Mutating an antibody Fv against a PqqD family protein

The Fv covers a surface of the PqqD family protein from Polycladospora coralii that runs along a charged, mostly acidic helix, over a pair of leucines and onto a neighbouring loop and strand. All structures and binding outcomes here are computational estimates, and none has been measured.

Target sequence: MNYMIFSYVKTHEVENGLFIYNEENGTCYGIEGIGGVIWKGIINENSLQVIIGNIRQGYHPGITLEQDVKEFIDQLLLNSLIKLR

Starting design: VH: DVQLQESGPSLVKPSQTLSLTCSVTGDSLFDIPVSWIRKFPGNRLEYMGFVYSDGDAYYNPSLKSRISITRDTSKNQYYLDLNSVTTEDTATYYCANATLTYWGQGTLVTVSA VL: DIVLTQSPATLSVTPGNSVSLSCRASQSIDNDLHWYQQKSHESPRLLIKYASSRMSGIPSRFSGSGSGTDFTLSINSVETEDFGMYFCQQSYSTAYTFGGGTKLEIK

The two are predicted to dock like this:
């Protein structure tokens, strides 16, 4: 599955992560850690499987990583920040 | 929390267009993707499609020739139109959010001559 | 379309006993399987997402397991409030599909 960010969503890099701004409704989001890696993966047009794979390589698993990534993406979808390509 | 409520006619004649409205309320004023699902007599559930905040929609291929899902952001309302209905379209119609976490109460629509 | 086959169609149980409900997919769907409860005159209620992740507010007697093609919803010590319909649903493809349901009823 591939996702894209809506044109009204702007991304700003900050010292400890990302600041996401929805220009249509004025809402703001702070994203850090693995959430930032996921968001950048979506910006770079990576598939869900590539995003999970990249996190697994750079982060020692032993955790429900795949489920956590999917749940984070669900929150991005629910907040109208991304859609399926 | 988000609350969804379906409204529209409970009786539609064959060959007509079934038109339903989903009104969304809650703590968040986010434009959310809204899905439509229907439950036939006999407890079969069918996913019909959804609409994104920018108006792009996905439709179940089985319905694609007959279905339209749209939205009005100023009213926080979402619309289902199903054209050329038959008695086989008799069902309880639900709206829900994109992950099917929050559901409306459902509205029974009977298609009968 | 990805077909989800639920079994049994009806499951009769005495309250206090434990049950397992089966959902089988026509192809691998990884863990993209979700479980819903629907009681009479109510809307579906999401119980378990992604095969095993219990939703907030769902009693711990509900648990889900499985991946690929075979999935199970387990209810330990069934309570009278648990009777009703149970559906599985897949989100592996954009063409979401539901299983035919299992009716859980009092024996």
């Amino acid at each position: 599955m591939n996702y894209m960010i809506f044109s009204y969503v702007k991304t700003h890099e900050v010292e400890n992560g990302l600041f996401i701004y929805n220009e249509e409704n004025g809402t703001c989001y702070g994203i850090e850690g693995i959430g930032g890696v996921i968001w950048k993966g979506i910006i770079n047009e990576n598939s869900l499987q590539v995003i999970i794979g990249n996190i697994r390589q750079g982060y020692h698993p032993g955790i429900t990583l795949e489920q956590d990534v999917k749940e984070f993406i669900d929150q991005l979808l629910l907040n109208s920040l991304i859609k399926l390509r | 929390d988000v609350q969804l409520q379906e409204s529209g006619p409970s009786l539609v004649k064959p060959s007509q267009t079934l038109s339903l409205t989903c009104s969304v309320t809650g703590d968040s004023l986010f434009d959310i993707p809204v899905s439509w699902i229907r439950k036939f007599p006999g407890n079969r559930l069918e996913y019909m499609g959804f609409v994104y905040s920018d108006g792009d929609a996905y439709y179940n291929p089985s319905l694609k020739s007959r279905i339209s899902i749209t939205r009005d952001t100023s009213k926080n309302q979402y619309y289902l139109d199903l054209n050329s209905v038959t008695t086989e379209d008799t069902a309880t119609y639900y709206c829900a959010n994109a992950t099917l976490t929050y559901w409306g109460q459902g509205t029974l629509v009977t298609v009968s001559a | 379309d990805i077909v989800l086959t639920q079994s049994p169609a009806t499951l009769s149980v005495t309250p206090g006993n434990s049950v397992s409900l089966s959902c089988r997919a026509s192809q691998s769907i990884d863990n993209d399987l979700h479980w819903y409860q629907q009681k009479s005159h109510e809307s579906p209620r999401l119980l378990i997402k992604y095969a095993s992740s219990r939703m907030s507010g769902i009693p711990s007697r509900f648990s889900g397991s499985g991946s690929g093609t075979d999935f199970t919803l387990s209810i330990n010590s069934v309570e009278t409030e648990d009777f009703g319909m149970y559906f599985c649903q897949q989100s592996y493809s954009t063409a979401y599909t539901f299983g035919g349901g299992t009716k859980l009823e009092i024996k």

Numbering is sequential along each chain. Binder residues carry VH or VL, and residues without a prefix belong to the target. Each trial modifies the working design, the best one so far.

Trial 1. VH Y52M with VL Y50F, placed in the working design, shifts predicted binding very unfavorably. In CDR-H2, VH Y52 rests against F6 and K83 and hydrogen-bonds to the L84 backbone. In CDR-L2, VL Y50 lies along Q67, K70, E71 and D74, hydrogen-bonding to the last. Both replacements lack the hydroxyl, a plausible cost, but the variant cannot be placed reliably on the target.

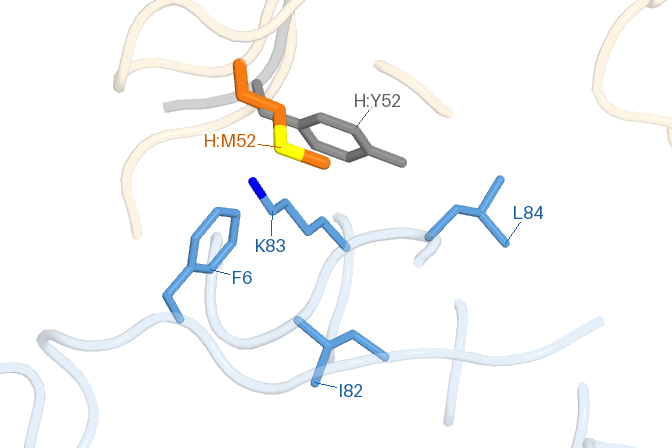
VH Y52M laid onto the earlier pose near F6, K83 and L84, with the old side chain gray, the new one orange and target residues blue. Here and below, any dashes link polar atoms that lie close in one sampled model; the text goes by what most predictions agree on, which may be fewer bonds.

Trial 2. My read on VH I32L, VH Y52W and VH T99M is a large predicted loss in affinity. VH I32 only grazes L78 and S80, while VH T99 in CDR-H3 sits against D74 and L78. The bulkier tryptophan and methionine may crowd their sites, though the modelled complex is too uncertain to show it.

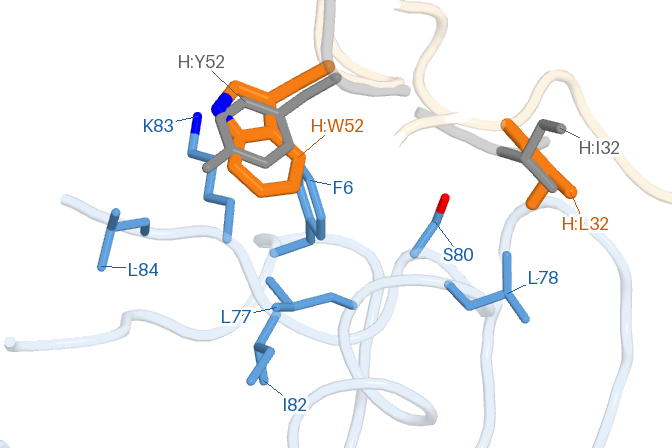
VH Y52W and VH I32L with F6, L78, S80 and K83.

Trial 3. With VH D31Y, VH D54G and VL Y50Q, predicted affinity decreases sharply. Beforehand, the VH D31 backbone hydrogen-bonds to S80, and VH D54 touches F6 and forms a salt bridge with K83. Glycine cannot make that bridge, and glutamine takes the aromatic ring off the helix. No dependable pose emerges, and the effects cannot be separated.

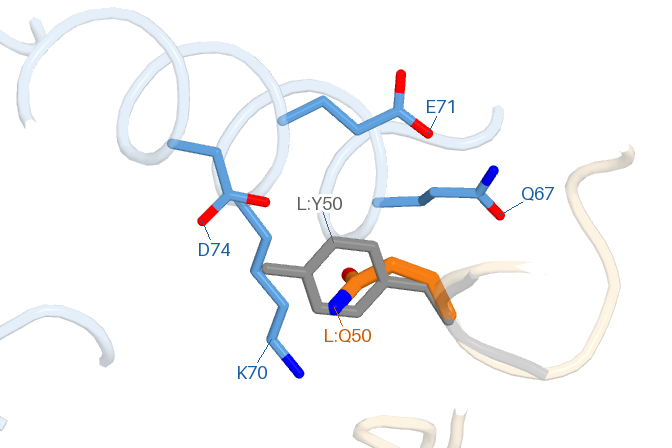
VL Y50Q laid onto the earlier pose beside Q67, K70, E71 and D74.

Trial 4. VH P33I and VH D56N: computed binding deteriorates greatly versus the working design. VH P33 lightly meets L77, L78 and S80, and VH D56 pairs with the charge of K83. Losing proline's rigidity or the acid's charge could matter, but the new contacts are unresolved.

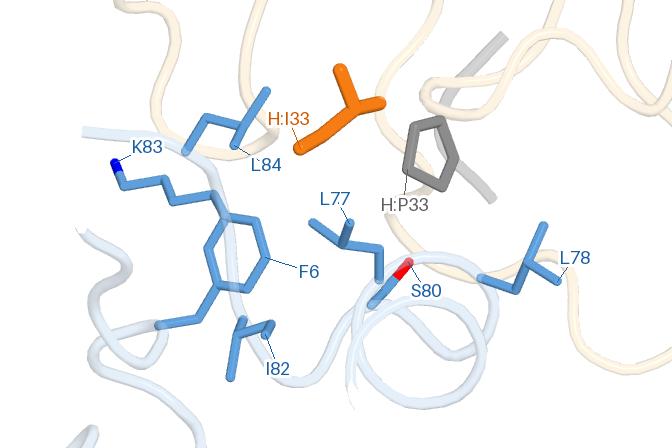
VH P33I near L77, L78 and S80.

Trial 5. For VH Y52W with VL D30K, the predicted verdict is a badly impaired binder. VL D30 sits near the like charge of E66, so lysine might ease a repulsion, although K70 is also nearby. Tryptophan again replaces the tyrosine that reaches L84. Without a trustworthy pose, the cause stays open.

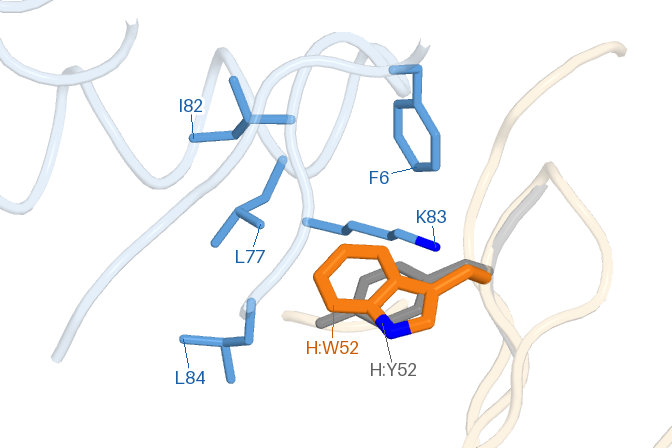
VH Y52W laid onto the earlier pose near F6, K83 and L84.

Trial 6. By the model's reckoning, VH S53A with VL N31I makes a much stronger binder than the working design. VH A53 gives up serine's hydrogen bond to Y8. VL I31, in CDR-L1, trades a hydrogen bond to K70 for packing against E66, Q67 and K70, whose side-chain carbons can offer a nonpolar surface. Nearby, VL D30 gains a salt bridge to K70, VL S52 hydrogen-bonds to Q67, and VL Y50 swaps its packing against Q67 for a backbone hydrogen bond. The contacts suggest a better fit along the helix, though neither mutation is tested alone. Both are carried forward.

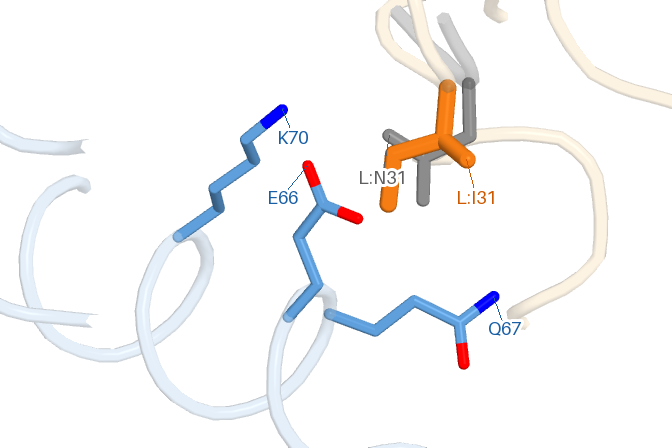
VL N31I with E66, Q67 and K70.

Trial 7. Adding VH I32F and VL D32H to the working design moves predicted binding far in the unfavorable direction. Histidine removes the acid with which VL D32 binds K70, and phenylalanine adds bulk beside L78 and S80. Either could be responsible, as the model settles on no clear arrangement.

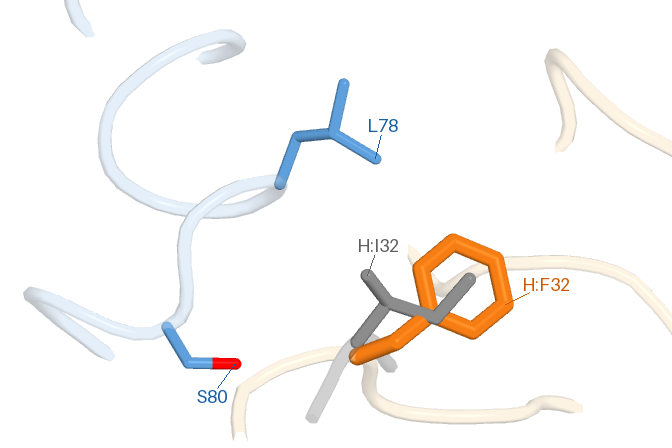
VH I32F beside L78 and S80.

Trial 8. I read VH I32D with VL D30N as a large loss in expected affinity. VL N30 only brushes K70, where the aspartate made a salt bridge. VH D32 keeps its marginal contact with L78 and S80 but brings a charge beside a leucine. These costs may outweigh any relief of the repulsion from E66.

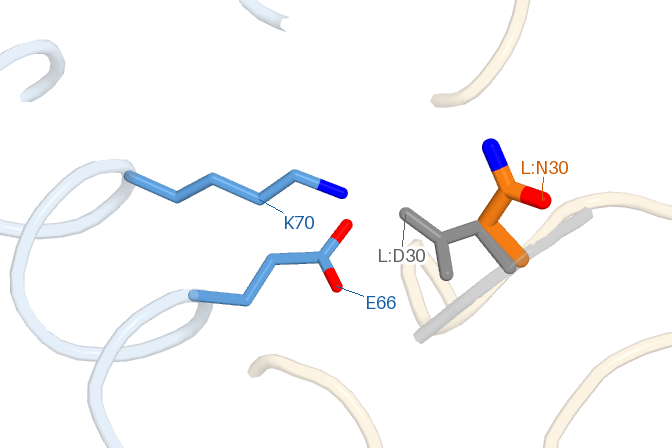
VL D30N with E66 and K70.

Trial 9. The modelled affinity of the VH A53Y, VL I31D variant falls steeply. Tyrosine needs much more room than the alanine skimming Y8 and S80, and aspartate replaces the isoleucine on the helix with a negative charge near E66. Crowding and repulsion are both plausible, but the variant's placement is uncertain.

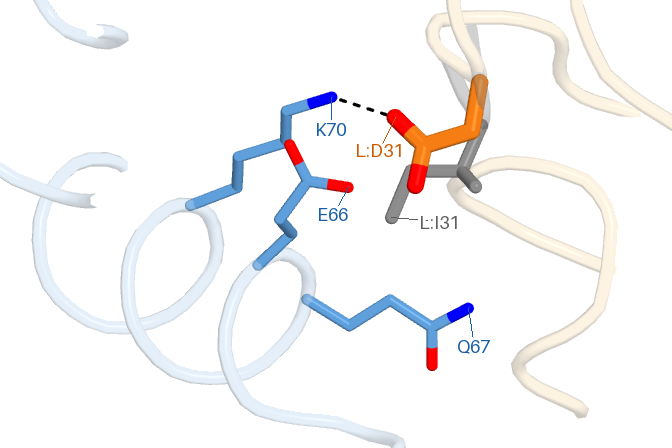
VL I31D with E66, Q67 and K70.

Trial 10. VH I32M and VL S93N: predicted binding improves over the working design. Like the residues they replace, VH M32 in CDR-H1 only grazes L78 and S80, and VL N93 in CDR-L3 just reaches M1. The contacts do not explain the gain. Both mutations are kept.

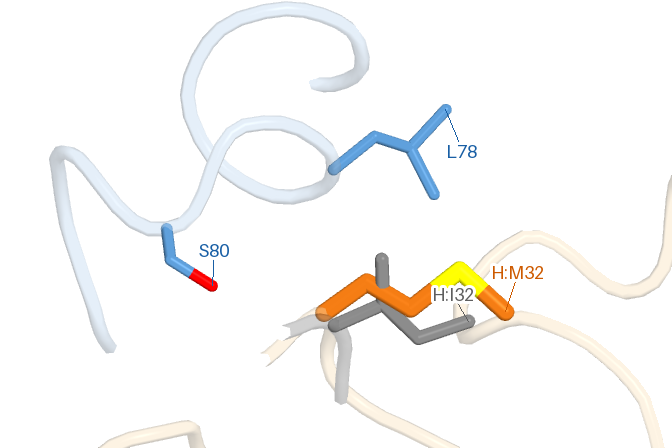
VH I32M beside L78 and S80.

Trial 11. For VL I31H with VL S52N, the computed verdict is a much poorer binder. Histidine makes no lasting contact where isoleucine covered E66, Q67 and K70, and VL N52 loses serine's hydrogen bond to Q67. The hydrogen bonds from VL Y50 to Q67 and VL S53 to E71 also go, suggesting that this stretch of contacts is interdependent.

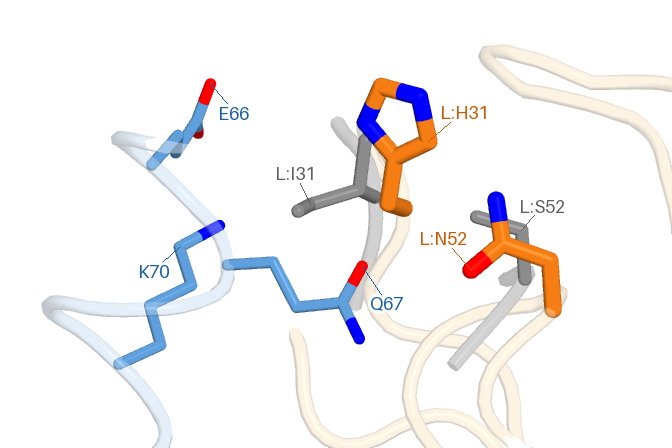
VL I31H and VL S52N with E66, Q67 and K70.

Trial 12. As the model sees it, VH D54V with VL N93I gives a far weaker binder than the working design. Valine cannot continue the salt bridge to K83, whereas VL N93 has only a faint contact with M1 to lose. The missing acid is a reasonable suspect, though no reliable structure confirms it.

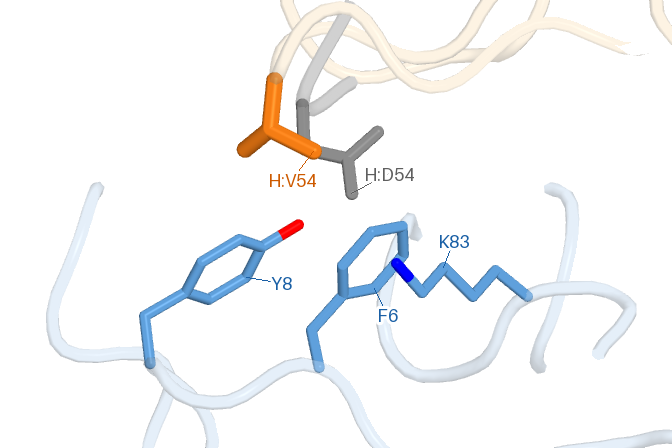
VH D54V near F6, Y8 and K83.

Trial 13. VH D56E, VL Y50F and VL N93R, introduced together, shift computed binding strongly for the worse. VH E56 retains the K83 salt bridge but not the close packing. VL F50 still lies against K70, E71 and D74, yet loses the hydrogen bonds to D74 and Q67. VL R93 finds no consistent partner, and VH P33 loses its packing against L78. Preserving charge and ring shape appears insufficient here.

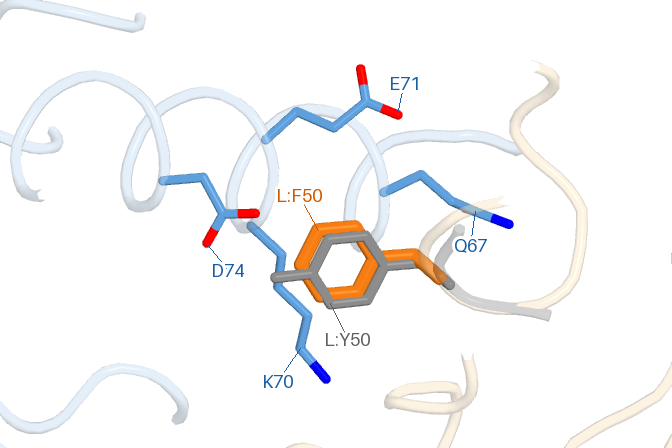
VL Y50F with Q67, K70, E71 and D74.

Trial 14. My reading of VH A53I, VL Y50F and VL S53H is a large drop in predicted affinity. VH I53 gains packing against Y8, and VL H53 leans on E71 while keeping the hydrogen bond to it. The evident loss is the bond from VL Y50 to D74. This points again to the tyrosine hydroxyl, although the other mutations may contribute.

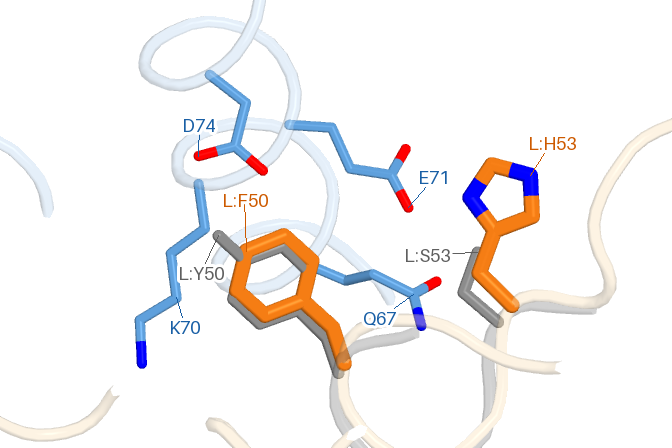
VL Y50F and VL S53H with Q67, K70, E71 and D74.

Trial 15. With VH S28A, VH A98L and VL S53R, expected affinity increases. Where VL S53 only hydrogen-bonded to E71, the arginine in CDR-L2 forms salt bridges with D68 and E71, lies against Q67 and E71, and hydrogen-bonds to Q67. A long positive side chain suits this acidic patch. In CDR-H3, VH L98 settles against L77, whereas alanine merely skimmed L78. VH position 28 has no stable contact either way. The credit cannot be divided, and all three are carried forward.

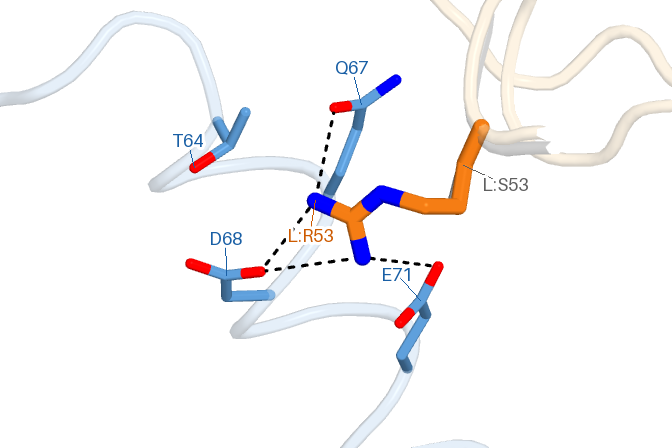
VL S53R with T64, Q67, D68 and E71.

Trial 16. VH Y52E and VL S52D: modelled binding deteriorates severely against the working design. VH E52 keeps the contact with K83 and the bond to the L84 backbone but loses F6. VL D52 still hydrogen-bonds to Q67, while adding negative charge beside an acidic helix. The Fv shifts, and packing is lost between VH P33 and L78 and between VL K49 and E71. The missing ring and the added charges are both possible causes.

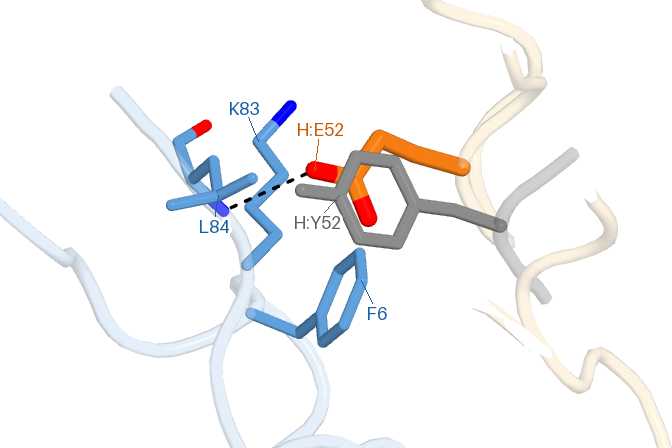
VH Y52E with F6, K83 and L84.

The best design overall comes from trial 15. It carries VH S28A, VH I32M, VH S53A, VH A98L, VL N31I, VL S53R and VL S93N, and is predicted to bind far better than the start, with a confidently modelled interface.

Final design: VH: DVQLQESGPSLVKPSQTLSLTCSVTGDALFDMPVSWIRKFPGNRLEYMGFVYADGDAYYNPSLKSRISITRDTSKNQYYLDLNSVTTEDTATYYCANLTLTYWGQGTLVTVSA VL: DIVLTQSPATLSVTPGNSVSLSCRASQSIDIDLHWYQQKSHESPRLLIKYASRRMSGIPSRFSGSGSGTDFTLSINSVETEDFGMYFCQQSYNTAYTFGGGTKLEIK

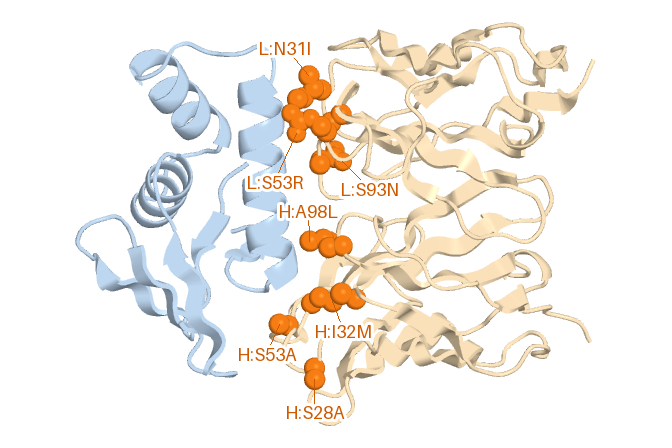
The whole final complex, with the target pale blue, the binder pale orange and side chains that differ from the start as orange spheres.

Along the helix, the predictions favor matching each local charge: acids at VL 30 and VL 32 for K70, and arginine at VL 53 for D68 and E71. Between them they favor nonpolar isoleucine at VL 31, serine at VL 52 for Q67, and tyrosine at VL 50, whose ring covers the helix and whose hydroxyl can reach D74. At the leucines, they favor VH L98 against L77, with VH P33, VH N97 and VH T99 around L78. At the strand, they favor tyrosine at VH 52 for F6 and the L84 backbone, and aspartates at VH 54 and VH 56 for K83.

The changes to avoid are replacing either tyrosine, removing the acids that face the lysines, and putting a polar residue at VL 31 or a bulky one at VH 53. At VH 32, methionine appears in a predicted gain, while leucine, phenylalanine and aspartate appear in losses. Every trial combines mutations, so each single-position preference remains an inference.